# Substitutions in a minibinder against a DUF4189 domain-containing protein

The target was a DUF4189 domain-containing protein from Pseudomonadota.

Target sequence: MKVPSKFGALAFDAKSGHIGGALNQNSKAEAQRAAINQCNAGNKNIHCKVISWVRNGCVAAASGKLNKQTRVIGGSAEQGAAEQNALSNCKNAGMTECKIVMPEGCSLP

Starting binder: EAIQFNMTLKEWEKFIAAMETKLGLSSAEFKELRKKMPVRSLLKMFRRLMRRRRRRGGEEEEEEEEEE

All structures and binding outcomes described here were computed predictions, not measurements.

## Trial 1: Q4T, M7I

In the binder's strand, Q4 touched target A22 and A34 and hydrogen-bonded to Q38, while M7 contacted target I19 and M102. Carrying both substitutions, the binder was predicted to attach more firmly, and it became the parent for the next trial. T4 retained A22 and Q38, and I7 kept the backbone pairing with I19. Contacts thinned overall, but β-branched residues favor strands and may have steadied this one.

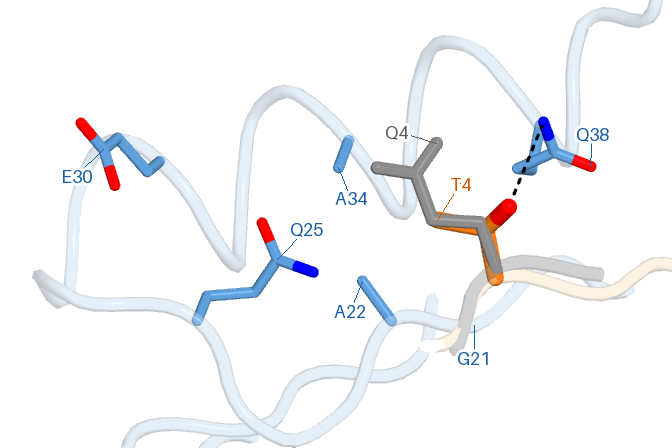
Q4T near target A22, A34 and Q38, with the old side chain gray, the new one orange and target residues blue. Here and below, any dashes link polar atoms that lie close in one sampled model; the text follows the consensus of the predictions, so the two can differ.

## Trial 2: E1H, N6L, L9I, R34H

Binder E1 and N6 hydrogen-bonded to target N24 and Q38, respectively. L9 sat among target F12, G17, V72 and V101, and R34 formed a salt bridge with target E83. Predicted binding was impaired, so the parent stayed. H1 retained N24, I9 shifted toward target I19, L6 lost the hydrogen bond, and H34 reduced the salt bridge to a hydrogen bond. Either polar loss could have contributed.

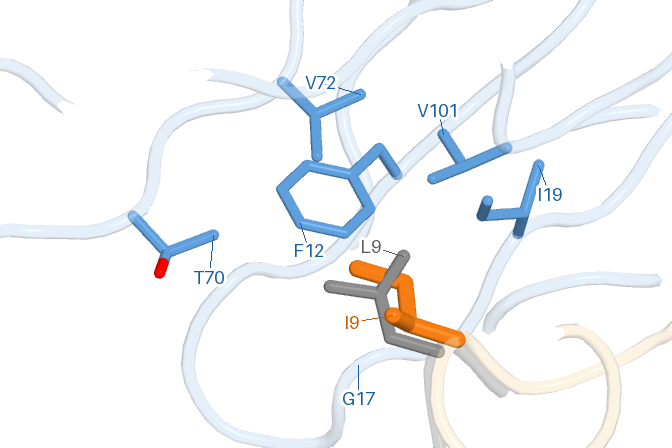
L9I near target F12, I19, V72 and V101.

## Trial 3: S27E, V39M, R47K, E64H

Helical V39 rested against target P103 and G105, while the other three residues had no lasting contacts. The predicted outcome was a gain of affinity, and all four substitutions were adopted. M39 exchanged G105 for target L23, and binder T4 lost its hydrogen bond to target Q38. Methionine's longer reach may have helped, although it was not tested alone.

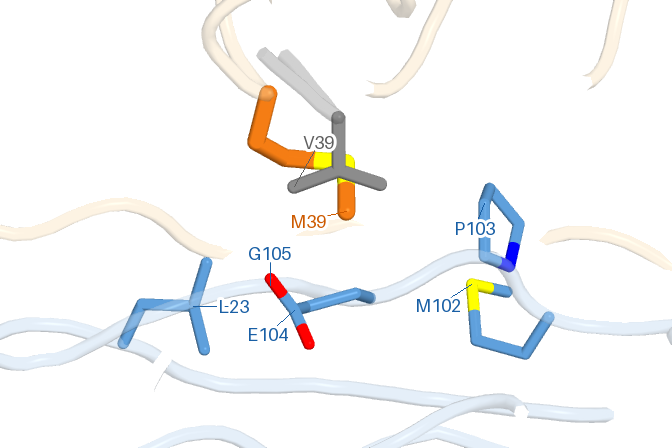
V39M near target L23, P103 and G105.

## Trial 4: I3W, F5H, L9V

Binder I3 and F5 paired with the backbone of target L23 and G21. F5 also touched target L10, L23 and M102, and L9 occupied the F12/V72/V101 pocket. In the prediction, this variant bound far less strongly than the parent and was discarded. It could not be placed reliably, but polar histidine and shorter valine plausibly weakened two hydrophobic anchors together.

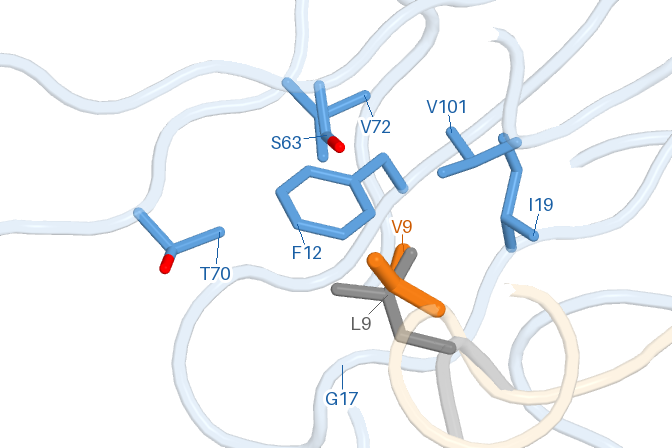
L9V near target F12, V72 and V101.

## Trial 5: A2Y, N6G, I7V

Binder A2 grazed target L23–Q25, N6 bonded to target Q38, and I7 paired with target I19. Swapping in these substitutions gave a weaker predicted binder, which was not kept. Y2 lay along target N24–N26 and hydrogen-bonded to N26, and V7 stayed paired. G6 lost its hold on Q38, which, along with glycine's flexibility, may have outweighed the new contacts.

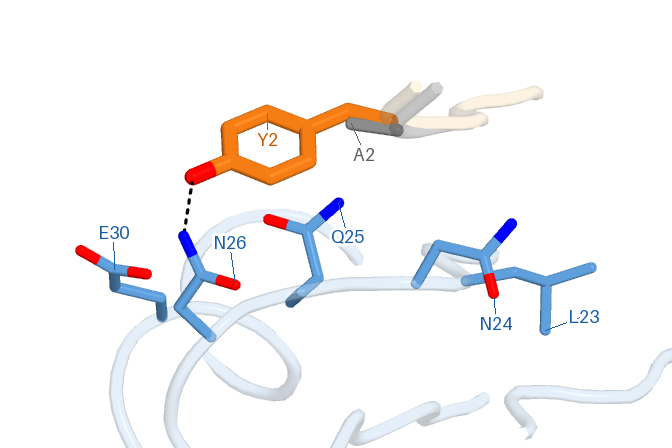
A2Y near target N24, Q25 and N26.

## Trial 6: L9R, R34K, L42P

Binder L9 filled its pocket, R34 bridged to target E83, and both R34 and L42 touched target P103. With these substitutions, the binder was expected to attach far less firmly, and the parent was retained. No dependable binding mode emerged. A charge in a nonpolar pocket and a proline within a helix were both plausible causes.

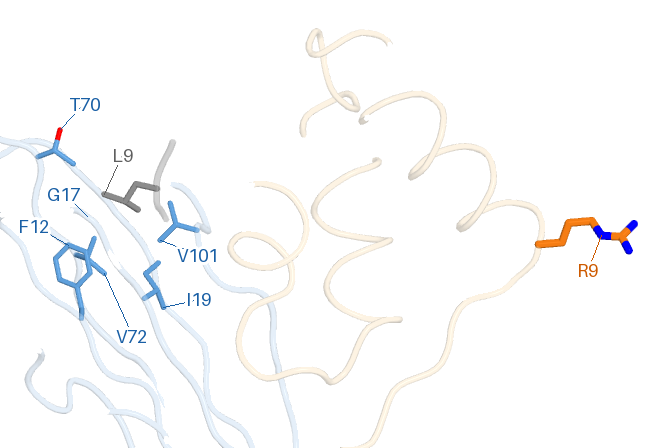
L9R overlaid on the parent's pose, near target F12, V72 and V101.

## Trial 7: F5W, E66T, E68N

Binder F5 lay over target L10, G21, L23 and M102, whereas E66 and E68 made no persistent contact. Predicted binding improved, and this variant became the parent. W5 preserved those contacts and added target A22, while T66 and N68 remained uninvolved. The larger ring probably covered the hydrophobic surface better, though reduced negative charge may also have mattered.

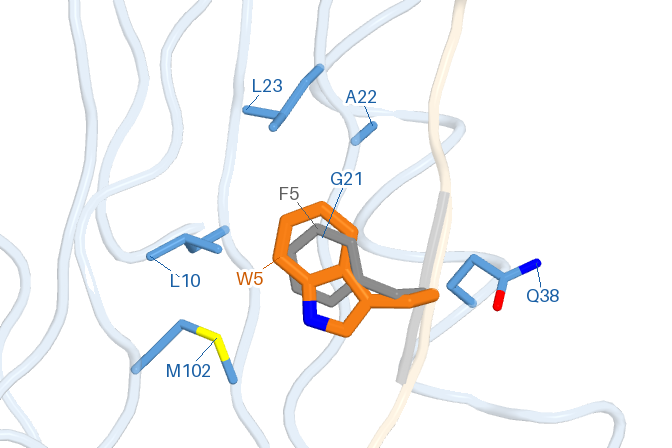
F5W near target L10, G21, A22, L23 and M102.

## Trial 8: E1K, L9E, R34E

Binder E1 bonded to target N24, L9 occupied its pocket, now also touching target I19, and R34 paired with target E83. The predicted outcome was a large loss of affinity, and the substitutions were dropped. The binder's placement was uncertain. Glutamate would be costly to bury at position 9 and would likely repel E83 at position 34.

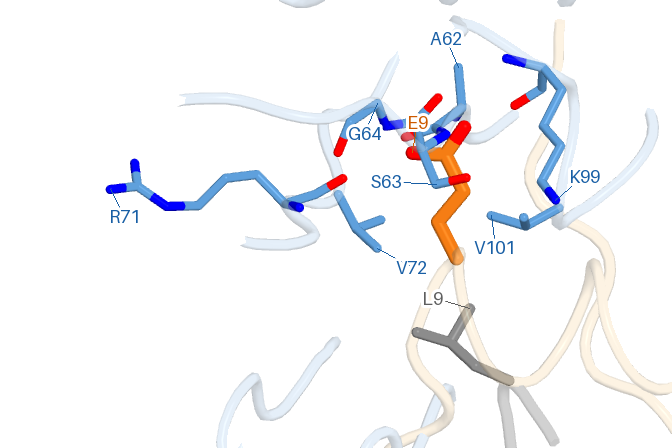
L9E overlaid on the parent's pose, near target V72, K99 and V101.

## Trial 9: E1I, L9W, R34F

The same binder residues, facing target N24, the pocket and E83, were replaced with hydrophobic ones. This variant appeared in the model to bind far less strongly than the parent, which stayed. No trustworthy pose was found. Tryptophan may have overfilled the pocket, and phenylalanine could not form a salt bridge.

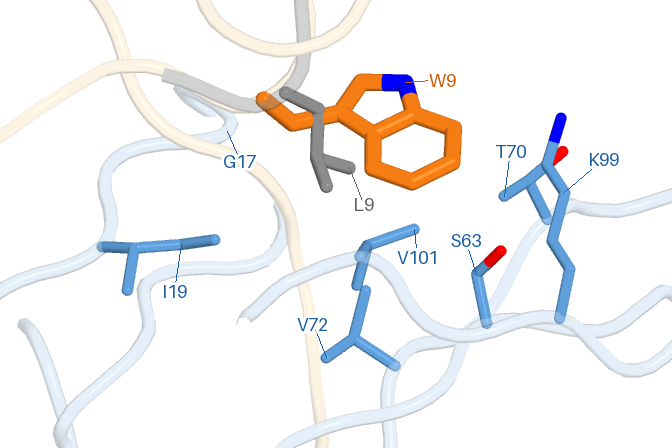
L9W near target I19, V72 and V101.

## Trial 10: E1N, T4W, N6S

Binder E1 bonded to target N24, T4 touched target A22 and Q38, and N6 hydrogen-bonded to Q38. These substitutions yielded a much weaker predicted binder and were rejected. N1 kept its backbone bond and W4 added target Q25, but S6 only touched Q38. Serine was perhaps too short to bond there, and position 4 had also lost its β-branching.

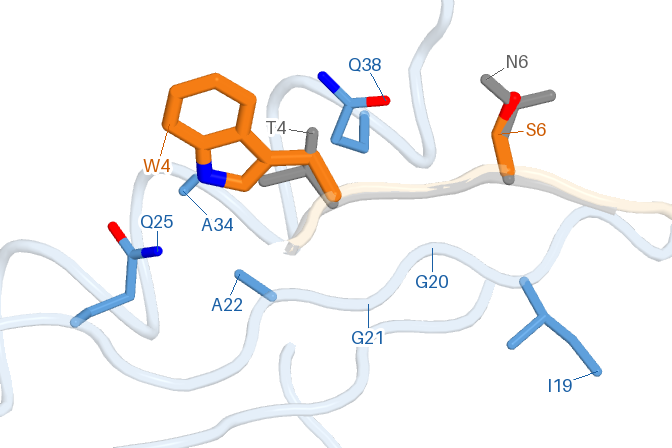
T4W and N6S near target A22, Q25 and Q38.

## Trial 11: A2T, I3V, L42I

Binder A2 skimmed target L23–Q25, I3 paired with the L23 backbone, and L42 touched target P103. Carrying these substitutions, the binder was predicted to attach more firmly and became the parent. T2 settled against Q25, V3 added side-chain contact with L23, and I42 retained P103. Binder M39 also reached target G105. Slightly closer packing at several sites may have added up.

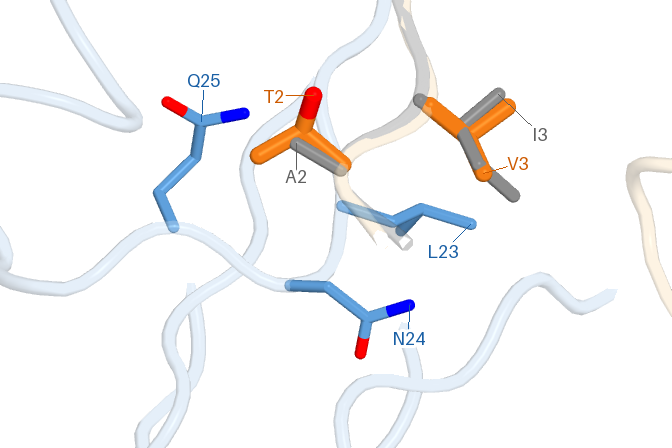
I3V and A2T near target L23, N24 and Q25.

## Trial 12: E1L, N6Q, T8S, L9A

Binder E1, N6 and T8 contacted target N24, Q38 and H18, respectively, and L9 filled the pocket. Predicted binding was severely impaired, leaving the parent in place. L1 and S8 kept their partners, and Q6 bonded to H18 and the backbone of target Q38, C39 and A41. However, A9 packed only against target V101, and the new bonds probably could not offset the emptied pocket.

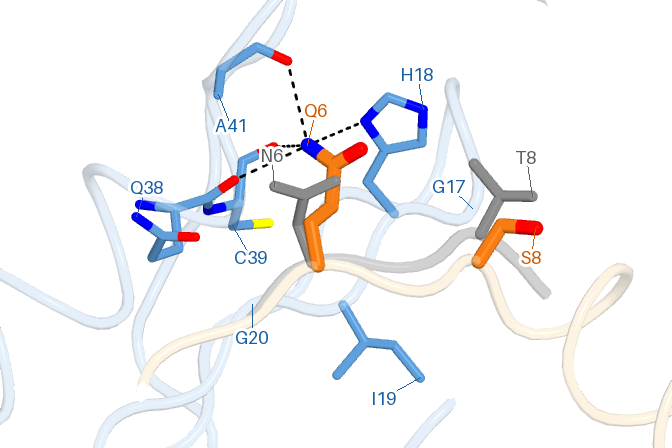
N6Q and T8S near target H18, Q38, C39 and A41.

## Trial 13: N6G, R34L

Binder N6 hydrogen-bonded to target Q38, and R34 engaged target E83 and P103. The predicted outcome was a loss of affinity, so neither substitution was kept. G6 only brushed the target, L34 disengaged, and binder T4 lost the Q38 hydrogen bond it had regained. Removing these polar links likely explained the decline.

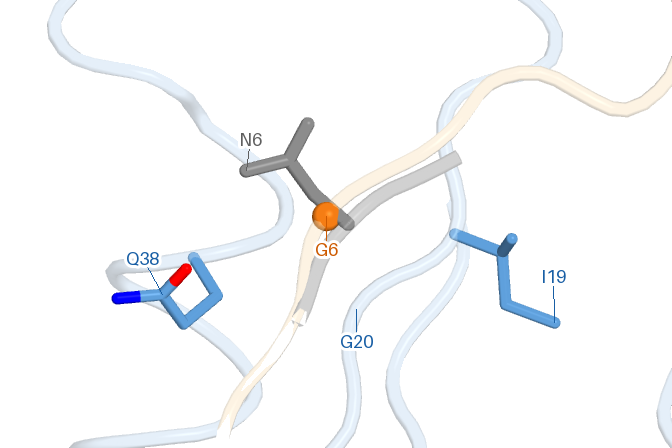
N6G near target I19, G20 and Q38.

## Trial 14: I7H, L9F, M39Q

Binder I7 paired with target I19, L9 sat in the pocket, and M39 spanned target L23, P103 and G105. The modelled variant bound far less strongly than the parent and was set aside. H7 and Q39 bonded to the backbone of target V101 and P103, respectively, while F9 traded target V72 for S63 and T70. The added contacts did not explain the result, though phenylalanine may have fitted poorly.

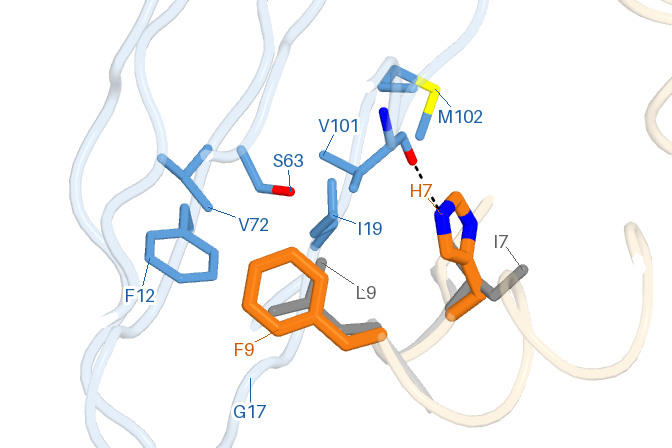
L9F and I7H near target F12, S63, V101 and M102.

## Trial 15: T8P, K31R, E59L

Binder T8 leaned on target H18, while K31 and E59 had no regular partners. Introducing these substitutions produced a much weaker predicted binder, which was discarded. R31 gained a salt bridge to target E83, but P8 drew away from H18, binder N6 switched hydrogen-bond partners, and L9 lost its packing against target G17. Proline probably distorted the junction between strand and helix.

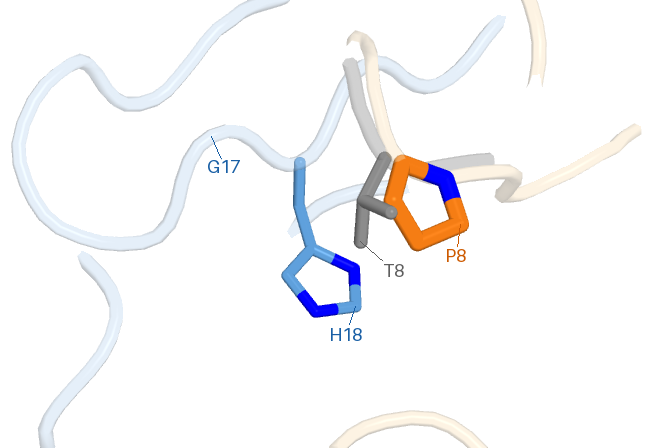
T8P near target G17 and H18.

## Trial 16: E1N, L9I

Binder E1 bonded through its backbone to target N24, and L9 contacted target F12, G17, V72 and V101. With both substitutions, the binder was expected to attach about as firmly, and the parent was retained. N1 preserved its bond, while I9 packed against target F12 and I19 and stayed paired with G17. An aliphatic residue of leucine's size thus seemed acceptable, pointing to other substitutions for the loss in trial 2.

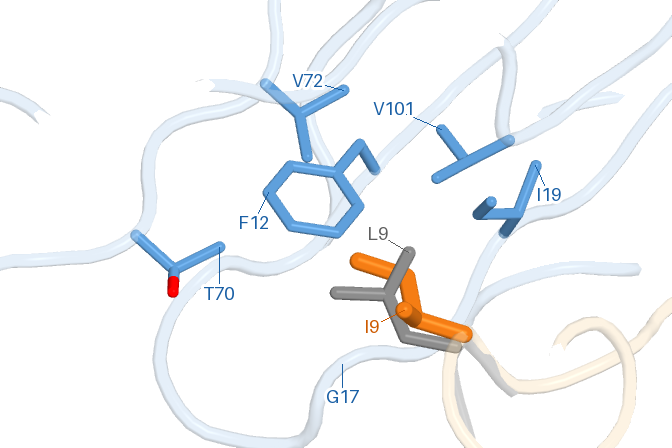
L9I near target F12, G17 and I19.

## Trial 17: E1N, N6G

Binder E1 and N6 hydrogen-bonded to target N24 and Q38, respectively. Predicted binding was greatly impaired, and the variant was rejected. N1 retained N24, but neither G6 nor T4 bonded to Q38. Since trial 16 had tolerated both E1N and loss of the T4 bond, N6G was the likely cause.

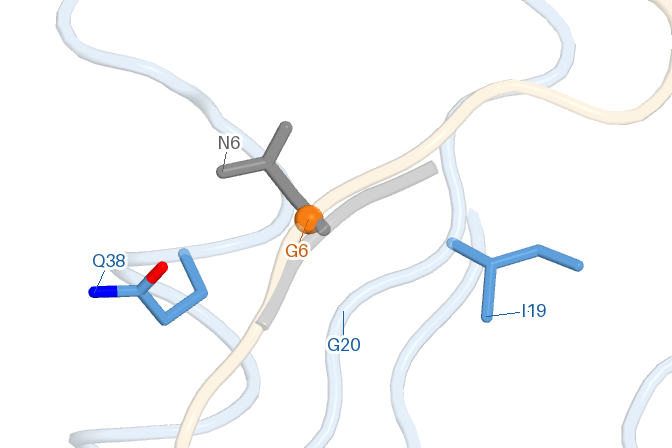
N6G near target I19, G20 and Q38.

## Trial 18: T2S, V3F, L9M, R34H

Binder T2 and V3 touched target Q25 and L23, L9 held the pocket, and R34 bridged to target E83. The predicted outcome was a large loss of affinity, and the parent stayed. S2 loosened, F3 retained L23, M9 lost target V101, and H34 replaced the salt bridge with a hydrogen bond. Binder M39 also lost target L23 and G105, so the damage was probably spread over several sites.

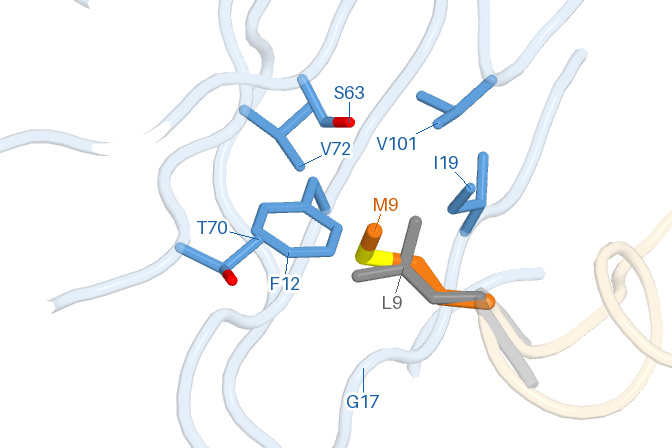
L9M near target F12, I19, V72 and V101.

## Trial 19: E11S, K14R, M19E

These residues in the binder's first helix had no sustained target contact. The variant was nevertheless predicted to bind far less strongly than the parent and was not adopted. The new residues made no lasting contact either, but binder R34 lost target E83 and P103, and W12 lost its bond to the target I100 backbone. The substitutions may have disturbed how the helices packed together.

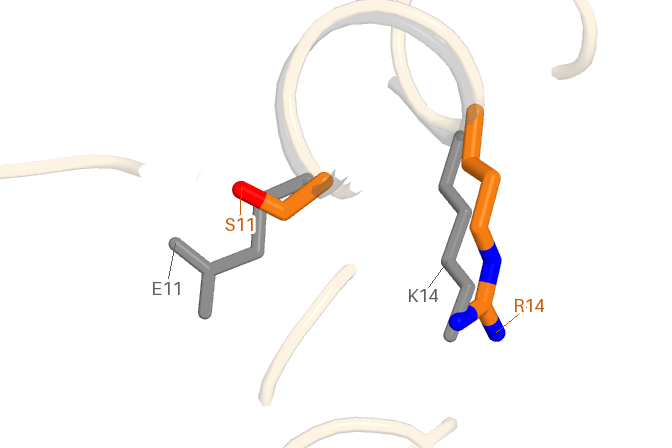
E11S and K14R, with no target residue close enough to be drawn.

## Final design

The best design came from trial 11 and combined the substitutions of trials 1, 3, 7 and 11. It was predicted to bind far better than the starting binder, with a confidently modelled interface.

Final binder: ETVTWNITLKEWEKFIAAMETKLGLSEAEFKELRKKMPMRSILKMFKRLMRRRRRRGGEEEEEHETEN

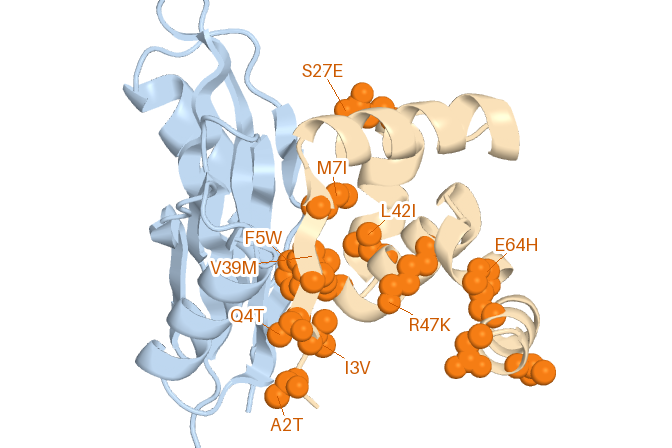
The final complex, with the target pale blue, the binder pale orange and side chains that differ from the start shown as orange spheres.

## What the predictions favored

The predictions favored a binder strand paired with target G17–L23 through the backbone of positions 3, 5, 7 and 9. β-branched residues suited positions 2, 3, 4 and 7, and a large aromatic, best tryptophan, suited position 5 over target L10, L23 and M102. Position 6 favored asparagine bonded to target Q38, and position 9 favored leucine or isoleucine in the pocket beside target F12.

From the binder's helices, W12, M39 and I42 supplied hydrophobic contact around target P103, while R34 provided a salt bridge to target E83. Every variant that replaced N6 or R34 had weaker predicted binding.

The predictions argued against glycine at position 6, proline at 8 or 42, and charged, aromatic or smaller residues at 9, although these were only tested alongside other substitutions. Extra contacts did not reliably make up for a disturbed anchor, and even residues away from the interface could not be assumed free to change.